# Designing a minibinder against a DUF7053 protein

The target is a DUF7053 domain-containing protein from Hypocreomycetidae, possibly a single domain of it: MFRTTAQIQHKSPIPSGTTAPKAIEMLHDHAFFLQCNPYMIKHEALPVPEPAPSCPDTLKDKPIAPPDCYTVTDRIHALPAGIWDSDVVSTYEFFDIERGVFVRTRGPMGLVLETVWQIEEAAGGSLEITENVEISCSRLMIGMIKSSCESGWKGVHGKMLDRLGESP

The starting design is a 64-residue minibinder: QKPKKPDGFYLQVLDAASKLKSKKAQIRVIARGMKLYYERNGIDSSGQDAEVEEELDAADDEDD

Predicted complex (target, then binder):
């Protein structure tokens, strides 16, 4: 199948009272990051493959730690409960960077998501969470995947913002 | 105004396609999943039939 890529960017303001180190520490918490996925029913540590995966050459920030890898199982219900349940396995590769994390997800049919999560400062010194996604997949799937990302990103960012607000 | 939940349906489509042995079968499952998704979400999918036909034609060349 012919492949294509698409890019999506999302940003969320961080309320005052949160420091950049605290927000970055959240993004370095890989178990918490995985829990932001509403479909995940389990995750398991995966030995780093040989040869080890690497960040894209285009990423400005270099990894500050070896990659941390997982298999993740998502349970998806397309029809009323119990009629068509799918347990879908993907791999996640986490690369901590100075101001956030690079995450590569590998799904079925050669789906690859490459996401850079960063804590950035806006003018005036306020902080924001920036998510830059590159989707690589069959050209037949690109529209559906983009639509799904656009409908769901605020829920994921909301969980991160809730985590940052737990200790006001 | 609560945020929408992510839609995981595309993962189900990809997973179902990945379990098939034939590229044509994989293309057909993906095309059907795409059509259902767009209908459920009120998105016009009529312009994508040509891409599906091109993928099926390319899969025929693999049989030779």
């Amino acid at each position: 199948m012919f492949r294509t890529t698409a890019q999506i960017q999302h940003k969320s303001p961080i309320p005052s009272g949160t420091t950049a180190p605290k927000a970055i520490e959240m993004l370095h918490d890989h178990a918490f990051f995985l829990q932001c996925n509403p479909y995940m029913i389990k995750h398991e540590a995966l030995p780093v493959p040989e040869p080890a995966p690497s960040c894209p050459d285009t990423l400005k920030d270099k990894p500050i730690a070896p990659p941390d890898c997982y298999t993740v199982t998502d349970r998806i219900h397309a029809l009323p409960a119990g009629i068509w349940d799918s347990d879908v396995v993907s791999t996640y590769e986490f690369f901590d960077i100075e101001r956030g994390v690079f995450v590569r997800t590998r799904g079925p049919m050669g789906l690859v998501l490459e996401t850079v999560w960063q804590i950035e400062e806006a003018a005036g010194g306020s902080l924001e969470i920036t998510e830059n996604v590159e989707i690589s997949c069959s050209r037949l799937m690109i529209g559906m995947i983009k639509s799904s990302c656009e409908s769901g990103w605020k829920g994921v960012h909301g969980k991160m913002l809730d985590r940052l607000g737990e200790s006001p | 105004q609560k945020p929408k939940k992510p839609d995981g349906f595309y993962l189900q489509v990809l997973d179902a396609a990945s379990k098939l042995k034939s590229k044509k079968a994989q293309i057909r499952v993906i095309a059907r999943g795409m059509k259902l998704y767009y209908e459920r979400n009120g998105i016009d999918s009529s312009g994508q039939d040509a891409e599906v036909e091109e993928e099926l034609d390319a899969a025929d060349d693999e049989d030779d």

The site centres on a target helical stretch bearing Arg139, Leu140, Met141 and Met144, with nearby strands and loops contributing Ile76, Val88 and Met109. All structures and outcomes here are computed rather than measured, so real binding may differ. Each variant is built from and compared with the working design, the best so far.

## Variant 1: D15K

Problem: Would D15K, in the binder's first helix, likely compromise its hold on the target?

Solution: Unlikely; the predicted hold stays about the same. Asp15 rests against target Val88. Lysine keeps that contact and reaches target Asp87, hydrogen bonding to its backbone, without evident gain. The starting design remains the working design.

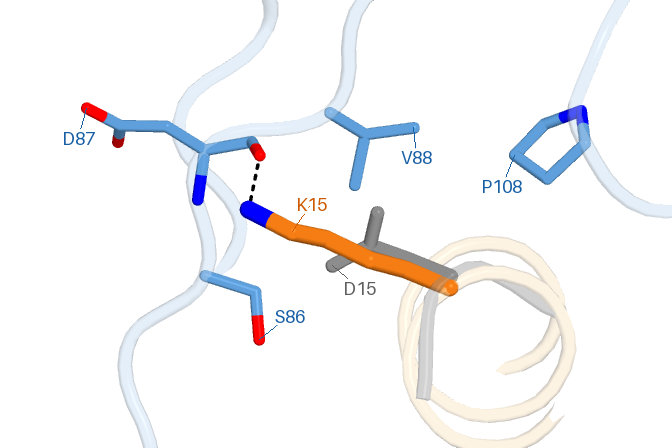
D15K beside target Asp87 and Val88, with the old side chain gray, the new one orange and target residues blue. The close-ups each come from a single predicted structure, whose polar contacts are dashed; the description keeps to bonds found in a majority of the models.

## Variant 2: D7P

Problem: If you tried D7P, early in the first helix, what would you anticipate for binding?

Solution: Essentially no predicted change. Proline preserves Asp7's backbone hydrogen bond to target Ser148 and adds packing against Ser148 and Ser151. Meanwhile, binder Pro6 loses its contacts with target Pro38, Tyr39 and Gly152, perhaps offsetting the gain. D7P is not kept.

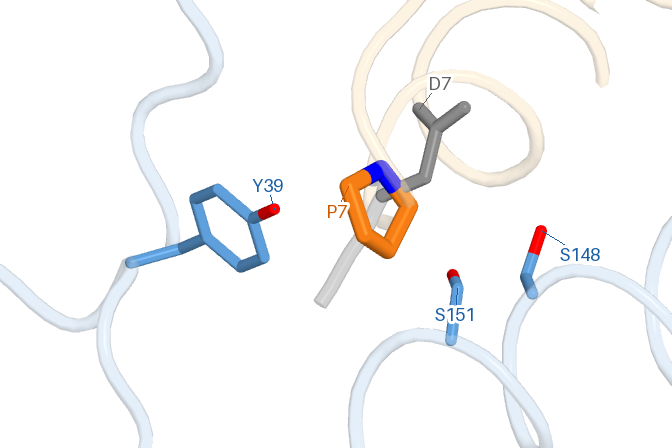
D7P with target Tyr39, Ser148 and Ser151.

## Variant 3: P6Q and Q48Y

Problem: Is there any binding benefit from P6Q in the first helix together with Q48Y in the third?

Solution: Yes, a predicted benefit. Gln6 gives up proline's contacts with target Pro38, Tyr39 and Gly152. Gln48 had no stable partner, whereas Tyr48 lies against target Leu140 and hydrogen bonds to its backbone. Binder Phe9 also gains target Leu79, and binder Met34 gains Met141.

An aromatic ring covering a leucine is a plausible source of improvement, but neither mutation is tested alone. Both enter the working design.

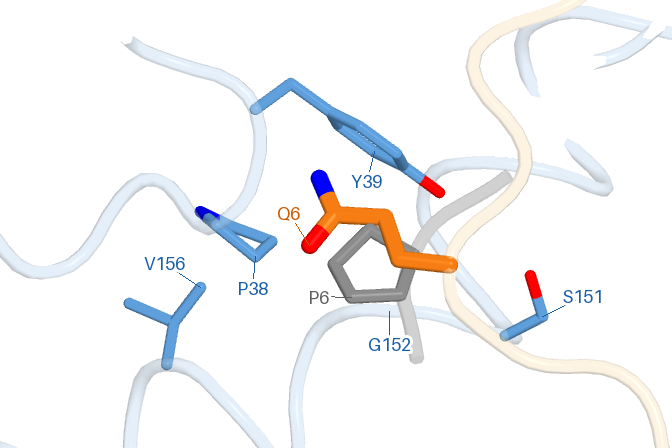
P6Q with target Pro38, Tyr39 and Gly152.

## Variant 4: V13A

Problem: Does V13A, in the first helix, sacrifice binding strength?

Solution: Yes, predicted strength falls sharply. Val13 sits against target Met141, which alanine scarcely reaches. Binder Phe9 and Leu11 also lose target Leu79 and Ile76, respectively. Valine's branched side chain probably both fills a hydrophobic space and helps seat the helix. Val13 stays.

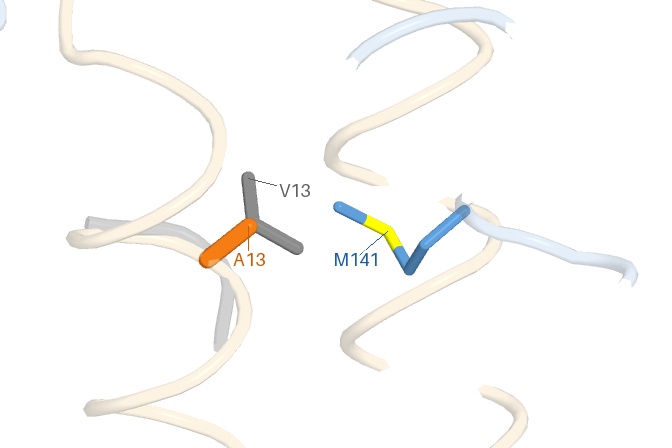
V13A with target Met141.

## Variant 5: E54K and E55S

Problem: With E54K and E55S in the third helix, is this a stronger predicted binder than the working design, or a weaker one?

Solution: Neither; it is predicted to bind about equally well. Both glutamates formed salt bridges with target Arg139. Lys54 now puts a like charge nearby, while Ser55 loses glutamate's packing on target Met1 and its hydrogen bond to the Phe2 backbone, only grazing Phe2 and Leu140. Binder Glu51 takes up a salt bridge with Arg139, which may compensate. Neither mutation is kept.

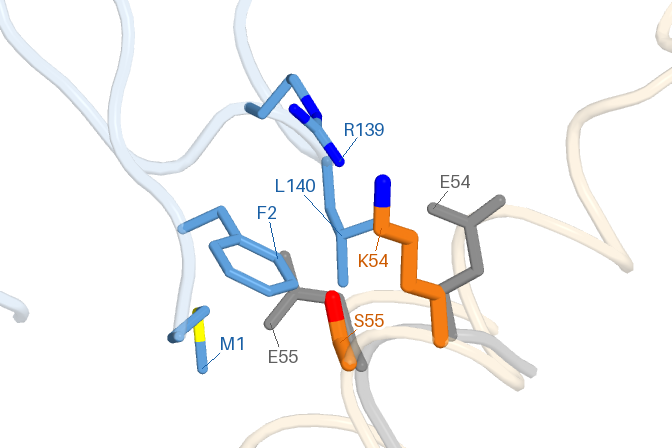
E54K and E55S with target Met1, Phe2, Arg139 and Leu140.

## Variant 6: M34A

Problem: Would M34A, in the second helix, likely compromise the binder's hold?

Solution: Unlikely; the hold is predicted to tighten. Met34 pressed against target Met141 and Met144, whereas alanine only brushes Leu140 and Met144. Its neighbours gain contacts: binder Tyr37 hydrogen bonds to the backbone of target Ser148, and binder Tyr38 meets target Gly143 and bonds to the Met144 backbone.

Removing bulk may let the second helix settle more comfortably against the target's methionines. M34A joins the working design.

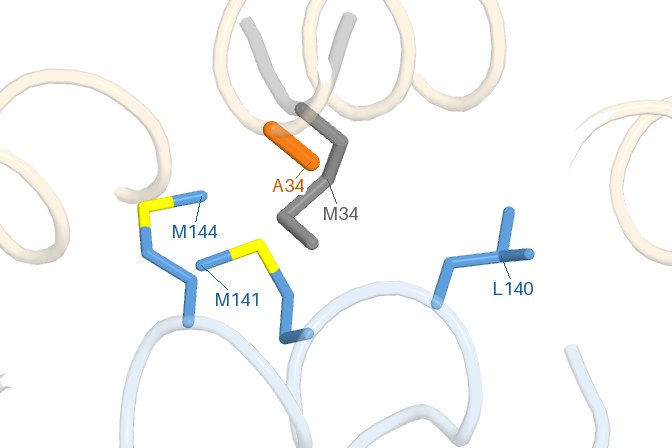
M34A with target Leu140, Met141 and Met144.

## Variant 7: D7P

Problem: What would you anticipate from D7P in the updated working design?

Solution: Essentially no change in predicted binding. Here Asp7 touches target Tyr39 and hydrogen bonds to Ser151. Proline retains Tyr39 and exchanges Ser151 for Gly152. The hydrogen bond appears dispensable, and the mutation is set aside.

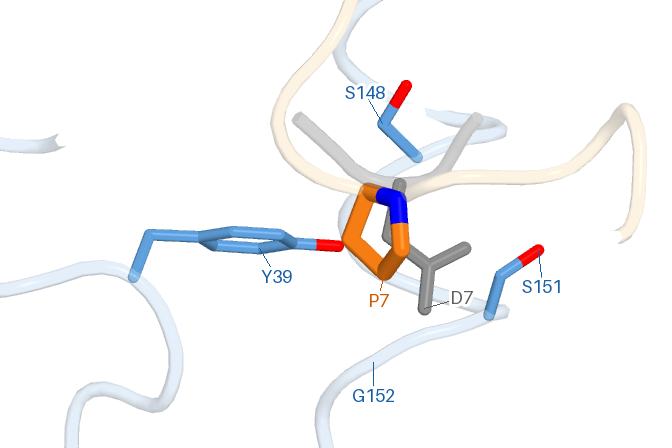
D7P with target Tyr39, Ser151 and Gly152.

## Variant 8: E51L

Problem: Does E51L, in the third helix, bring any binding benefit?

Solution: No predicted benefit, and no harm. Glu51 lies against target Arg139; leucine does too, and also reaches Leu140. The added hydrophobic contact may count for little because binder Ile30 and Tyr48 already cover that leucine. Glu51 stays.

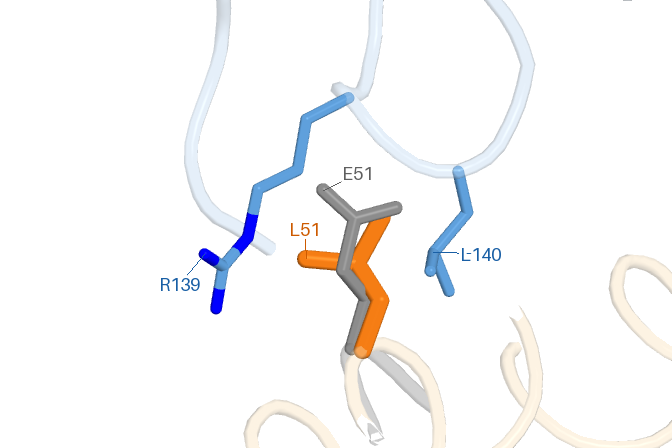
E51L with target Arg139 and Leu140.

## Variant 9: A34I and Y37L

Problem: Do A34I and Y37L, both in the second helix, sacrifice binding strength?

Solution: Yes, the predicted loss is large. Ile34 restores bulk against target Met141 and Met144. Leu37 keeps Met144 but loses tyrosine's contacts with target Ser147 and Ser148. Binder Tyr38 comes away from target Gly143 and Met144, and binder Tyr10 also loses Met144.

Crowding at position 34 would fit the M34A result, but losing the ring at 37 could matter too, and this pair cannot separate the causes. Both mutations are dropped.

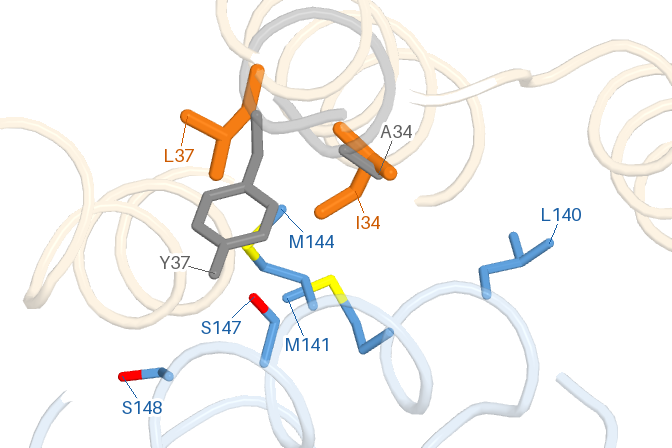
A34I and Y37L with target Met141, Met144, Ser147 and Ser148.

## Variant 10: D15K and E51L

Problem: Is the D15K and E51L variant a stronger predicted binder than the working design, or a weaker one?

Solution: Neither; the two are modelled as roughly equivalent. Lys15 keeps target Val88, bonds to the Asp87 backbone and forms a salt bridge with Asp85, while Leu51 adds target Leu140. However, binder Gln12 loses target Ser86, and binder Asp7 shifts its hydrogen bond from target Ser151 to Tyr39. The gains and losses may cancel. The working design is unchanged.

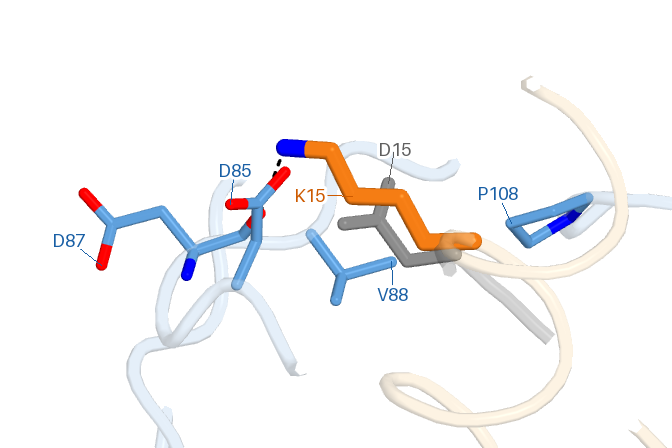
D15K with target Asp85, Asp87 and Val88.

## Variant 11: E51Q

Problem: Would removing a charge with E51Q likely compromise the hold?

Solution: Unlikely; the computed hold is much the same. Glutamine gives up glutamate's packing against target Arg139 and only skims it and Leu140. With binder Glu54 and Glu55 available to pair with the arginine, this charge seems unnecessary. E51Q is not adopted.

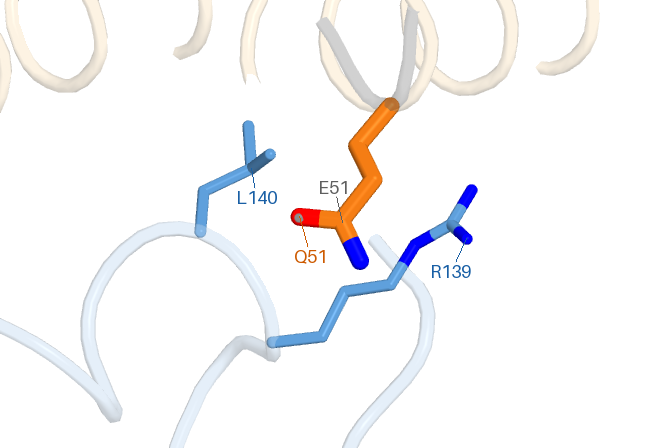
E51Q with target Arg139 and Leu140.

## Variant 12: D7P and E51L

Problem: If you combined D7P and E51L, what would you anticipate?

Solution: Essentially no predicted change in binding. Pro7 trades target Tyr39 and Ser151 for Gly152, and Leu51 again touches target Arg139 and Leu140. These mutations are neutral separately and remain so together. Neither is carried forward.

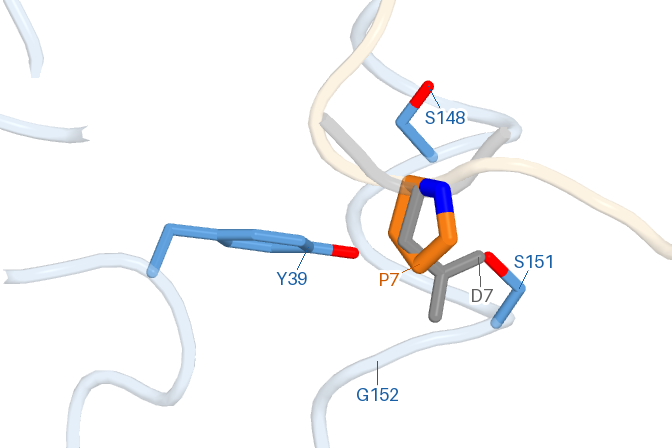
D7P with target Tyr39, Ser151 and Gly152.

## Variant 13: D15K

Problem: Is there any binding benefit from D15K alone in the current working design?

Solution: Neither benefit nor harm is predicted. Lysine keeps target Val88, adds Asp85 and bonds to the Asp87 backbone. Binder Gln12 leaves target Ser86 for hydrogen bonds to the backbones of Ala78 and Leu79. This polar edge seems to accept several arrangements equally well. Asp15 stays.

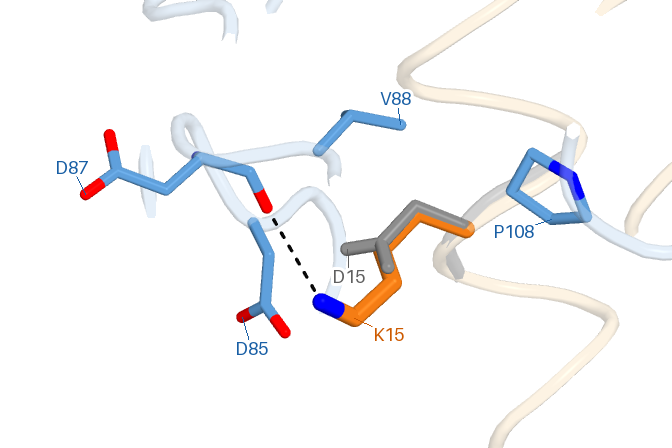
D15K with target Asp85, Asp87 and Val88.

## Variant 14: Y38F

Problem: Does Y38F, in the second helix, sacrifice binding strength?

Solution: No, predicted strength is preserved. Phenylalanine lacks the hydroxyl and loses the hydrogen bond to the backbone of target Met144, but its ring still lies on target Gly143, where the absence of a side chain leaves room. That bond is therefore unlikely to explain the gain from M34A. The working design keeps Tyr38.

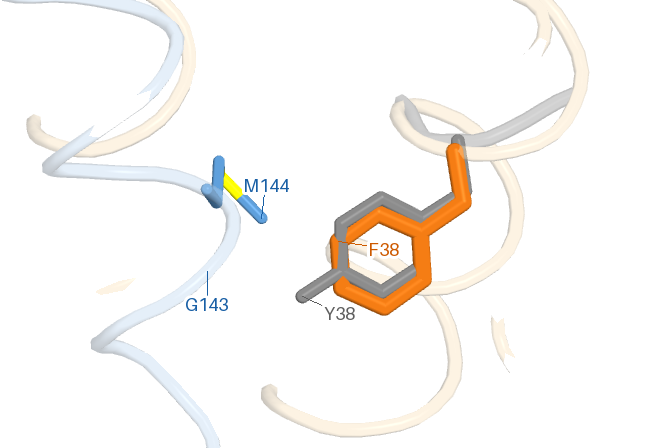
Y38F with target Gly143 and Met144.

## Variant 15: D7P and D15K

Problem: Which better describes the D7P and D15K variant, a stronger predicted binder or a weaker one?

Solution: Neither; it is expected to match the working design. Pro7 keeps target Tyr39 and swaps Ser151 for Gly152. Lys15 keeps target Val88 and adds the Asp87 backbone bond, while binder Gln12 loses its bond to target Ser86. Reshuffling these contacts again makes little difference, and neither mutation is kept.

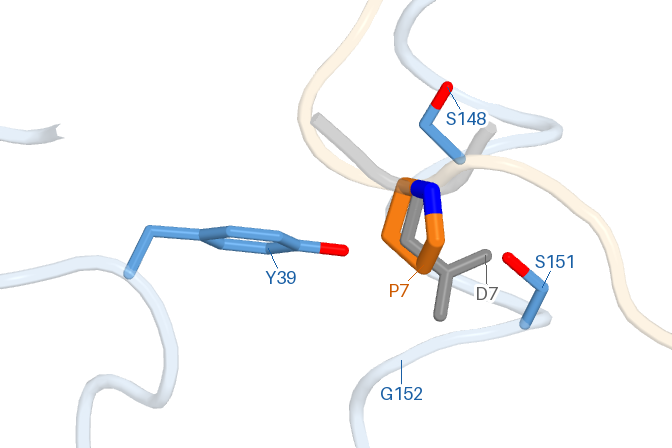
D7P with target Tyr39, Ser151 and Gly152.

## Variant 16: Y37F

Problem: Would Y37F, in the second helix, likely compromise the hold?

Solution: Unlikely; the predicted hold stays about level. Phenylalanine loses tyrosine's hydrogen bonds to target Ser147 and the Ser148 backbone, yet still covers Met144 and Ser147. Losing those bonds alone thus probably does not explain variant 9, leaving the missing ring, the bulk at position 34, or both. Tyr37 stays.

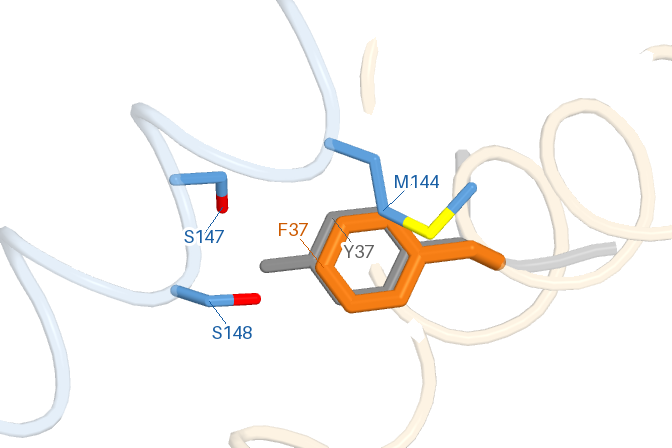
Y37F with target Met144, Ser147 and Ser148.

## The resulting design

The best design overall is variant 6, carrying P6Q, M34A and Q48Y: QKPKKQDGFYLQVLDAASKLKSKKAQIRVIARGAKLYYERNGIDSSGYDAEVEEELDAADDEDD

It is predicted to bind better than the starting design, and its interface is modelled with confidence.

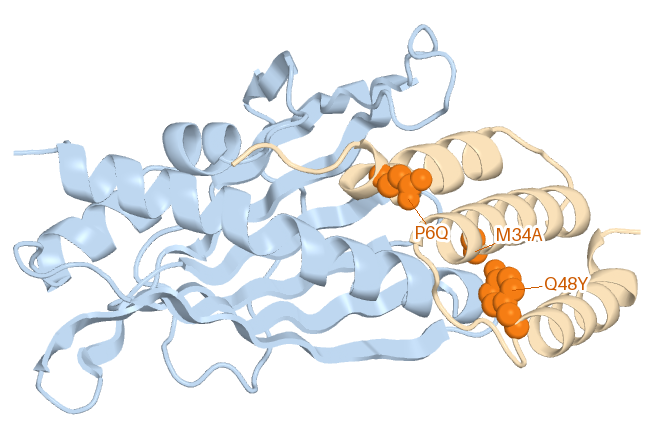
The final complex, with the target pale blue, the binder pale orange and side chains that differ from the start as orange spheres.

## What this target wants

The predictions favor a closely fitted hydrophobic surface around target Met141 and Met144. Binder position 13 needs more than alanine, and valine serves well against Met141. Binder Phe9, Tyr10, Leu11, Leu14 and Ile30 extend the surface over target Leu79, Ile145, Val88, Met109 and Leu140, although none of them is tested by mutation.

At binder position 34, the predictions favor a small side chain, with alanine outperforming methionine. At 37 and 38 they accept either tyrosine or phenylalanine, each swap tested singly, suggesting that packing matters more than the hydroxyls. Tyrosine at 48, against target Leu140, is favored in combination with glutamine at 6.

Binder positions 7, 15, 51, 54 and 55 tolerate the changes tried, and extra contacts there bring no predicted gain. Every variant retains some acidic residue near target Arg139, so removing them all is untested. The changes to avoid, on these predictions, are shrinking Val13 and pairing a bulky residue at 34 with loss of the aromatic ring at 37.